Designing a minibinder for a bacterial pterin-4-alpha-carbinolamine dehydratase

The surface this binder covers spans a partly hydrophobic helix, a strand bearing acidic side chains, and histidine-rich loops. It belongs to a putative bacterial pterin-4-alpha-carbinolamine dehydratase. All structures and binding effects here are computed, not measured.

The target sequence is: MPRLDEQRIAELLAGLEGWQRQGDAIVKEFRCGDFSGSVRFVARVAEVADQLNHHPDVEISWDRVRLSLTTHSQGGLTERDFELARRIDELAAE

The 85-residue helical binder starts as: DEEDFEGLDEEEAEEVREFKRNLKILKKLLLMRFKELRSEGMSKEEAREYIRKEMRNVIENGKKNPRRARIMKRVFKEVEEEMAR

Predicted complex (target, then binder):
């Protein structure tokens, strides 16, 4: 899947809530209550990532999880990153 | 393993079981991310260091609880062993 150009990235990002562009990635922080909550949230994200065969970078800071999505083989963002972001947001809203 | 539950009442034991279950799933995520990085062209050594950095963050943030820290370190040792194969 090819790397997206800047116009397409802007369009896709505008359709998301709370995700921010950071270099070649999009990032979002989720509040999970405590460390166990953070680990539990990441476990749920793992199930979605497996279904899409695309996996995020994960950073846990106590009660918060920061997810960073990028496609390393393309050196930037692809449609796969935005699909994963949408599925993560659906999961977080449940 | 039985040591993970020493001295706990039932509520505390259930919290540890949940934590262990979720860490096993995190282990799977880390290994799948490792395989993805490798399939995308990252060398074995580079991918291992990438995953190791994520694991260090998790351990550091969780080490306020010695029991959980010990469990995390054991699971992450398993991740290291898998990446080395």
């Amino acid at each position: 899947m090819p790397r997206l150009d800047e116009q397409r990235i802007a369009e896709l990002l505008a359709g998301l809530e709370g995700w921010q562009r950071q270099g070649d990635a999009i990032v979002k922080e989720f509040r999970c209550g405590d460390f166990s909550g953070s680990v539990r949230f990441v476990a749920r994200v793992a199930e979605v990532a497996d279904q899409l065969n695309h996996h995020p970078d994960v950073e846990i800071s106590w009660d918060r999880v920061r997810l960073s999505l990028t496609t390393h083989s393309q050196g930037g963002l692809t449609e796969r990153d935005f699909e994963l972001a949408r599925r993560i947001d659906e999961l977080a809203a449940e | 393993d039985e040591e993970d539950f020493e001295g706990l009442d039932e509520e505390e034991a259930e919290e540890v079981r949940e934590f262990k279950r979720n860490l096993k799933i995190l282990k799977k995520l880390l290994l799948m991310r490792f395989k993805e990085l490798r399939s995308e062209g990252m060398s074995k050594e580079e991918a291992r260091e990438y995953i190791r950095k994520e694991m260090r963050n998790v351990i550091e943030n969780g080490k306020k609880n010695p029991r959980r820290a010990r469990i995390m370190k054991r699971v992450f040792k398993e991740v290291e062993e898998e990446m080395a194969r």

Each trial mutates the parent sequence, meaning the best design so far. Residues belong to the binder unless marked as the target's.

What does R33N/E36L/N57I do? R33 forms a salt bridge with target D57, E36 hydrogen-bonds to target H54 and H55, and N57 to the backbone of target I60. Predicted affinity decreases sharply. The binder can no longer be placed reliably, perhaps because several polar anchors vanish together.

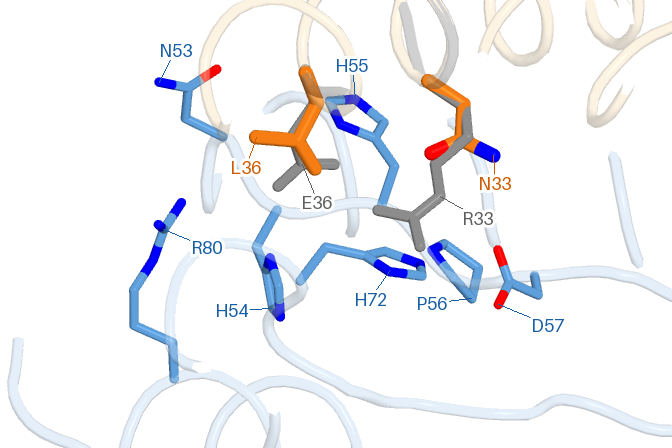
R33N/E36L overlaid on the parent's pose near target H54, H55 and D57, with old side chains gray, new ones orange and target residues blue. The close-ups each come from a single predicted structure, whose polar contacts are dashed; the text goes by what most predictions agree on, which may be fewer bonds.

How does L30F/Y50F/E54K fare? L30 has no lasting contact, Y50 hydrogen-bonds to target D57, and E54 sits near that same acid. The modelled interaction gets much stronger, and this becomes the parent sequence. F30 stays off the interface, F50 rests against target D57, and K54 pairs with target E59. Turning repulsion into attraction probably helps, though the mutations are not tested separately.

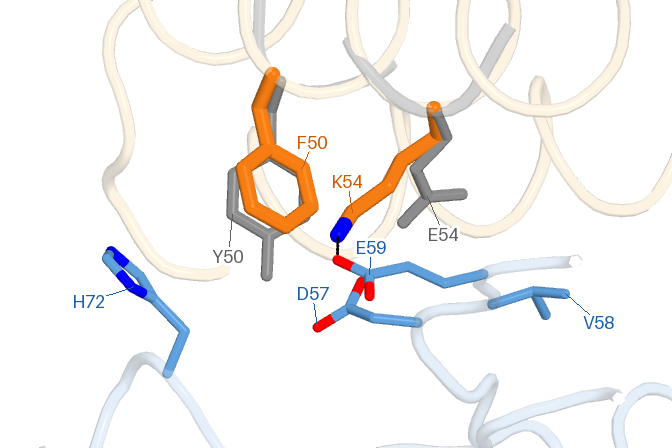
Y50F and E54K beside target D57 and E59.

What about I25L/A69V, where I25 touches target A43 and A69 has no regular partner? Predicted affinity increases, and both mutations are kept. L25 reaches target A43 and E47, V69 stays clear, and L29 now meets target P56, suggesting a snugger fit.

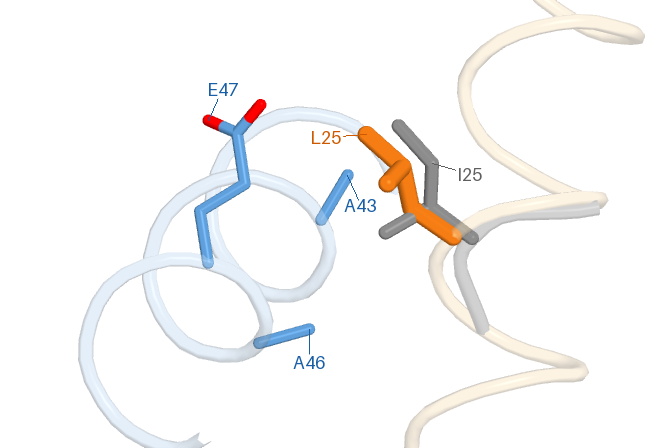
I25L near target A43, A46 and E47.

Can rings replace hydrogen-bonding side chains in E36H/N61F? E36 engages target H54 and H55, and N61 the backbone of target I60 and W62. The variant is predicted to bind much more weakly. H36 holds only target H55, F61 lies against target S61 and W62, and the pose shifts. Phenylalanine cannot reproduce the amide's hydrogen bonds, a likely part of the cost.

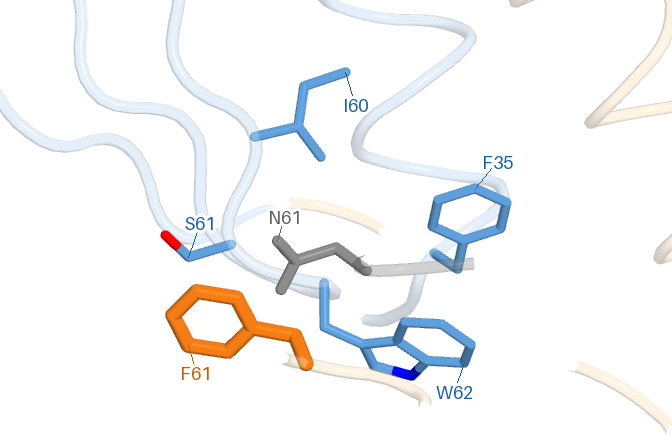
N61F among target F35, I60, S61 and W62.

What comes of E40K/K54R/R68K? E40 bonds to the backbone of target H72 and S73, K54 pairs with target E59, and R68 bonds to target S36. The modelled interaction gets weaker. R54 and K68 keep those partners, but K40 loses target S73 and nearby hydrogen bonds rearrange, so lysine may suit this loop less well.

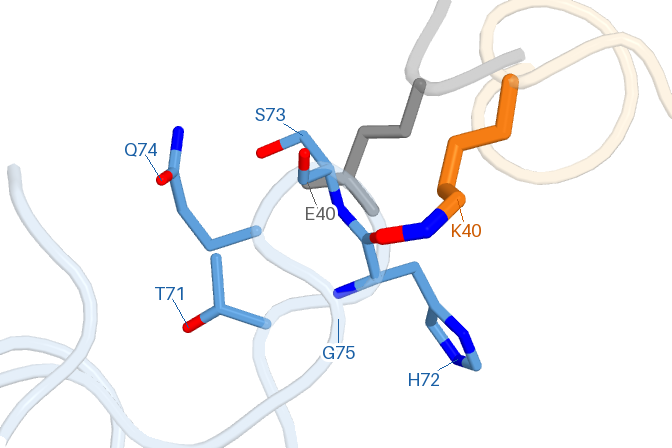
E40K beside target H72 and S73.

How does the interface take L25M/R33K/E36K? L25 touches target A43 and E47, R33 pairs with target D57, and E36 holds target H54 and H55. Predicted affinity decreases steeply. M25 adds target A46, but K33 loses the salt bridge and K36 has no stable partner. Positive charge alone apparently does not replace arginine's reach and shape.

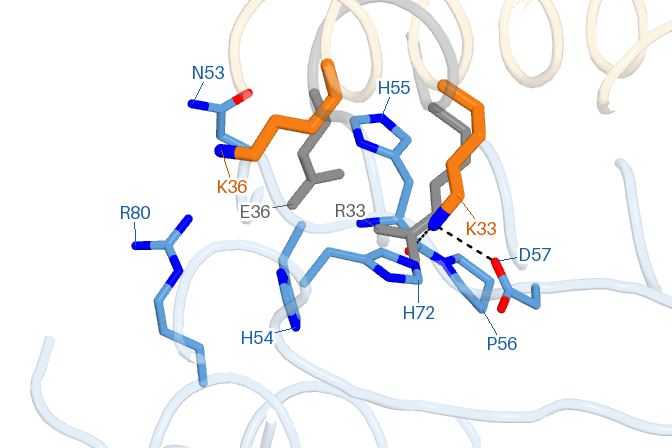
R33K and E36K near target H54, H55 and D57.

What happens with L23I/L25A/K64Q? L23 grazes target V39, L25 meets target A43 and E47, and K64 leans on target W62. This design is predicted to bind more tightly and becomes the parent sequence. A25 keeps target A43 and Q64 only brushes target W62, while N22, I23 and L26 settle against target V39. The facing helices may now nest better.

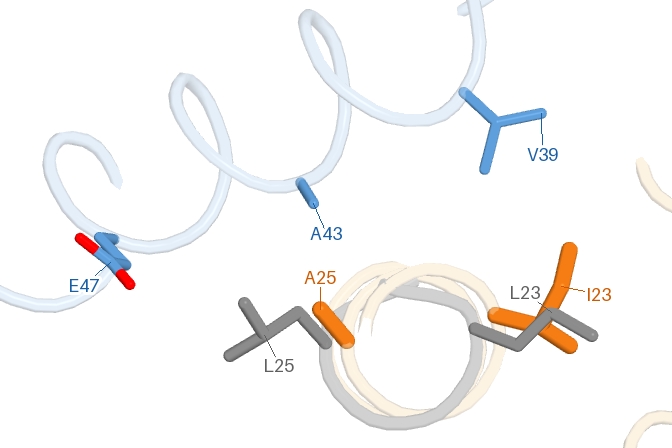
L23I and L25A facing target V39, A43 and E47.

And I23L/N61K/Q64K? This restores earlier residues beside target V39 and W62 and replaces N61, which bonds to the target backbone. By the model, the variant is far less likely to bind. K64 regains target W62, L23 loosens from target V39, and K61 packs without the backbone bonds. Losing both helix packing and those bonds probably matters.

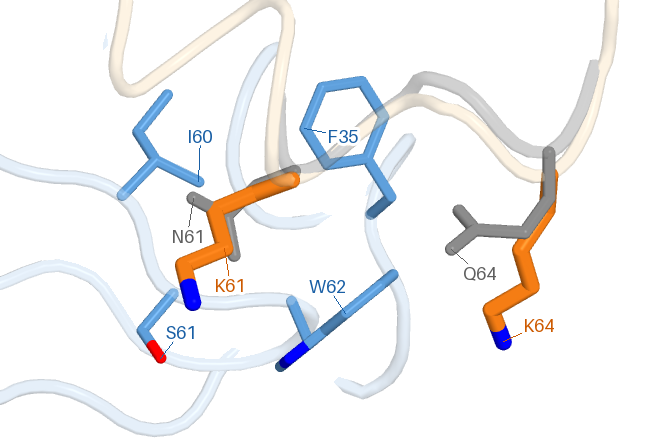
N61K and Q64K near target F35, I60 and W62.

What if L29R/N61D adds charges? L29 sits against target A46 and P56, and N61 bonds to target I60 and W62. Predicted affinity decreases greatly, and no dependable pose emerges. Arginine may be hard to bury there, and aspartate lacks asparagine's hydrogen-bond donor.

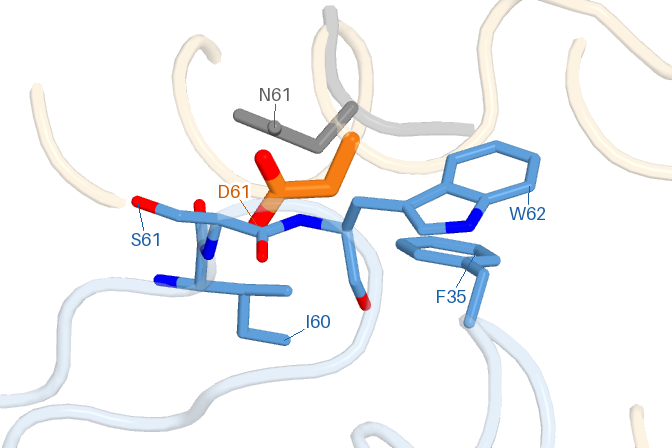
N61D overlaid on the parent's pose near target I60, S61 and W62.

How do the hydrophobic swaps M32L/M42F/V58M turn out? M32 touches target H55, M42 target H72, and V58 target F35 and I60. They are predicted to weaken binding considerably. L32 adds target D50 and F42 keeps target H72, but M58 loses target F35. Shape may matter as much as hydrophobicity, though these modest changes hardly explain so large a drop.

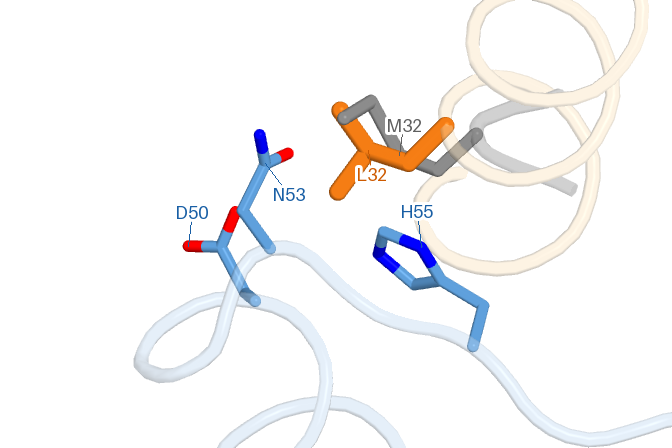
M32L beside target D50, N53 and H55.

What follows from A25H/K28N/M42S? A25 touches target A43, K28 pairs with target D50, and M42 meets target H72. Predicted affinity is essentially unchanged, and the parent sequence stays. H25 adds target E47, while N28 and S42 disengage. Their former contacts seem dispensable, unless gains elsewhere compensate.

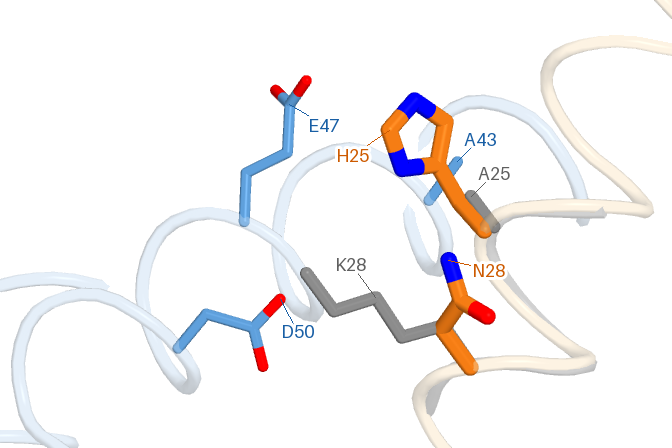
A25H and K28N facing target A43, E47 and D50.

Where does L29A/L37Y/R68M lead? L29 covers target A46 and P56, L37 touches target H72, and R68 skims target F35 and S36. The modelled interaction gets far weaker. Y37 gains a hydrogen bond to target D57 and M68 meets target F35, but A29 falls short of target P56, possibly leaving a gap.

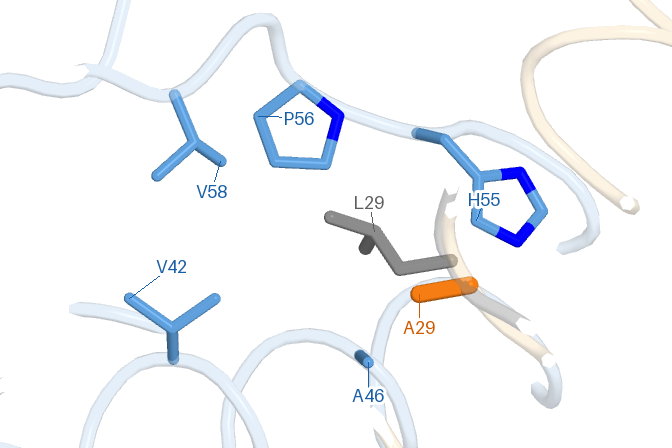
L29A near target A46 and P56.

What is the effect of I23W/E40N/G62Y? I23 rests on target V39, E40 bonds to target H72 and S73, and G62 lies just within reach of target F35. The design is much less likely to bind, by the model, and its placement is uncertain. The large rings may crowd the interface, and N40 may be too short for the target loop.

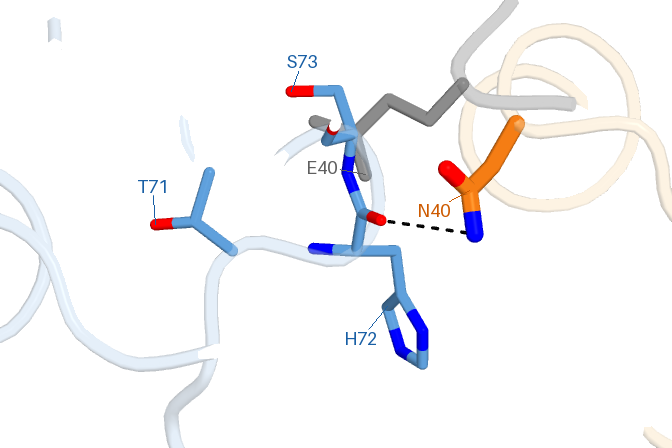
E40N beside target T71, H72 and S73.

How about L29V/L37A/M72Y? L29 contacts target A46 and P56, L37 target H72, and M72 target F35. Predicted affinity decreases heavily. Without a trustworthy pose, one can only suspect that the smaller side chains leave gaps or that tyrosine fits poorly.

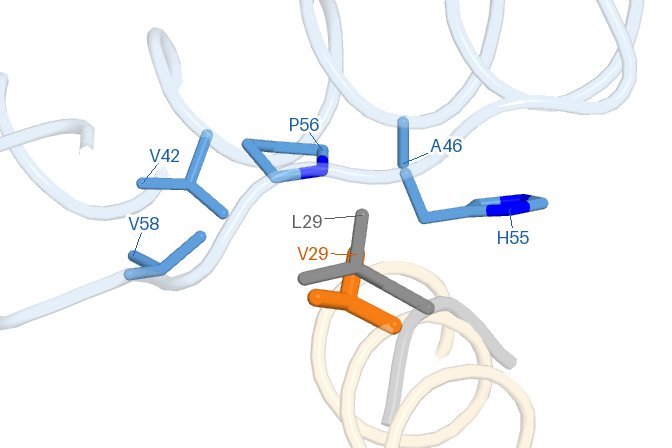
L29V near target V42, A46 and P56.

What does F19I/R33V/R68S change? F19 covers target F35 and V39, R33 holds target H55 and D57, and R68 grazes target F35 and S36. The variant is predicted to bind far more weakly. I19 and S68 lack lasting contacts, and V33 scarcely reaches the target. Losing aromatic packing and a salt bridge together is a plausible cause.

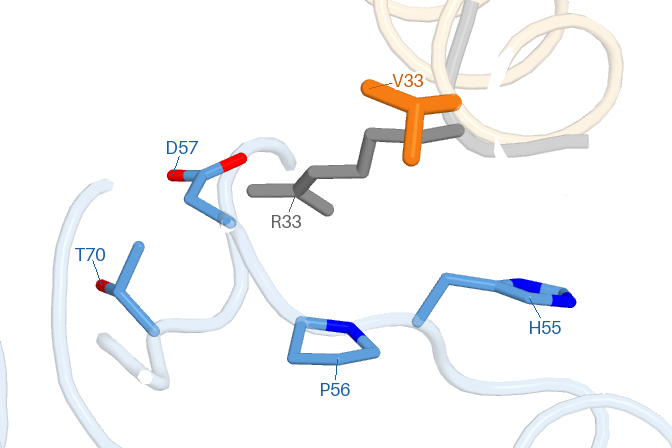
R33V beside target H55, P56 and D57.

Can an aromatic ring move along the helix, as in F19V/L26Y? F19 contacts target F35 and V39, and L26 target V39, V42 and A43. The pair is predicted to weaken binding greatly. V19 touches target F35 and S36, while Y26 reaches target V42 and I60. N57 loses its hold on target I60, suggesting that tyrosine intrudes on the strand contacts.

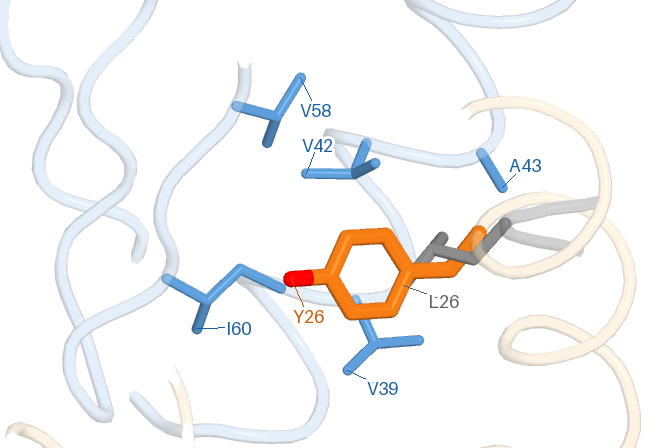
L26Y among target V39, V42 and I60.

What results from N22Q/E36A/E40L? N22 lies against target V39, R40 and A43, while both glutamates hydrogen-bond to the target's histidine loops. The modelled interaction gets much weaker. Q22 keeps its neighbours, and A36 and L40 touch target H72, but E18 and F19 lose their partners. Missing hydrogen bonds and disturbed helix packing may both contribute.

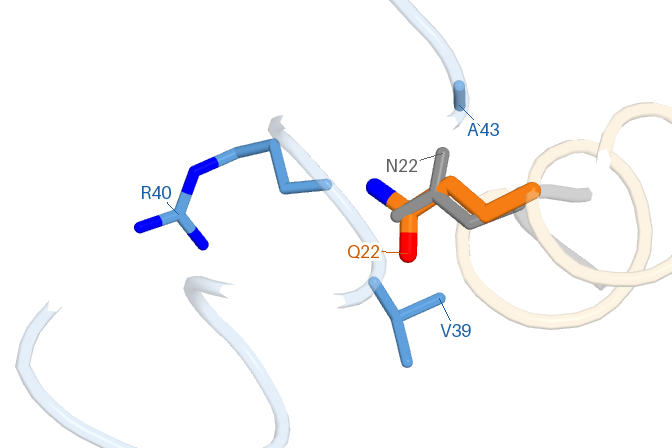
N22Q facing target V39, R40 and A43.

How does E18P/K54L fare, given that E18 pairs with target R40 and K54 with target E59? Predicted affinity decreases. P18 has no stable contact and L54 merely skims the target strand. The lost salt bridges are a likely reason, and proline may also distort the helix.

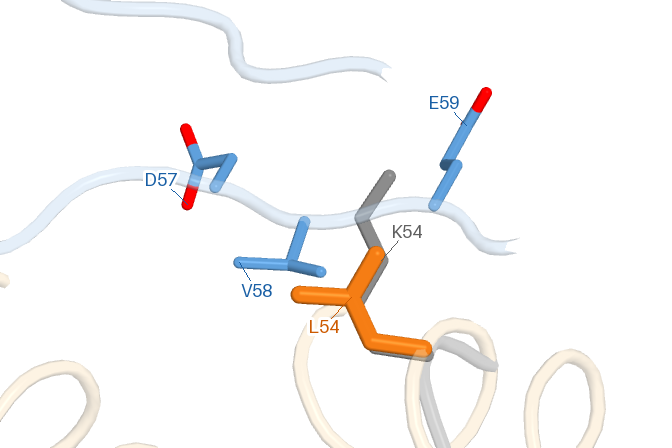
K54L beside target D57, V58 and E59.

The best design overall comes from the seventh trial and carries L23I/L25A/L30F/Y50F/E54K/K64Q/A69V. It has a confidently modelled interface and is predicted to bind much more tightly than the start.

Its sequence is: DEEDFEGLDEEEAEEVREFKRNIKALKKLFLMRFKELRSEGMSKEEAREFIRKKMRNVIENGKQNPRRVRIMKRVFKEVEEEMAR

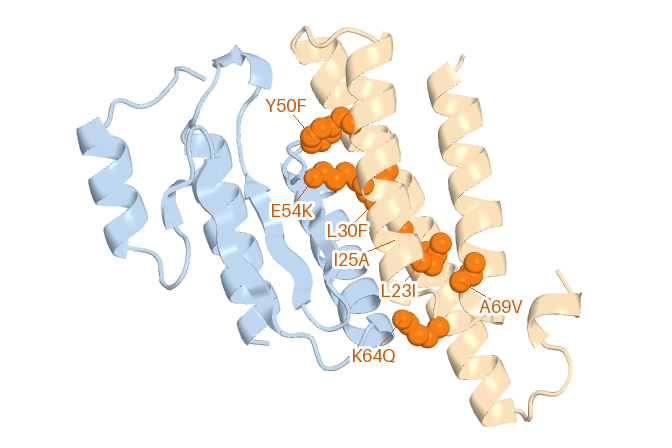
The final complex, with the target pale blue, the binder pale orange and side chains that differ from the start as orange spheres.

Because mutations come in groups, the preferences of individual positions are inferences. Against the target helix, the predictions favor well-fitted hydrophobic side chains: F19, I23 and L26 around target V39, V58 and M72 on target F35, and L29 between target A46 and P56. Position 25 appears more tolerant, with alanine sufficient.

Elsewhere, the predictions favor specific polar partners: R33 for target D57, a positive residue at 54 for target E59, N57 and N61 for the backbone around target I60, and E36 and E40 for the histidine loops. They argue against placing an acid beside the acidic strand, shrinking or charging L29, forcing large rings into positions 23 or 26, and trading the hydrogen bonds of R33, E36 or N61 for packing alone.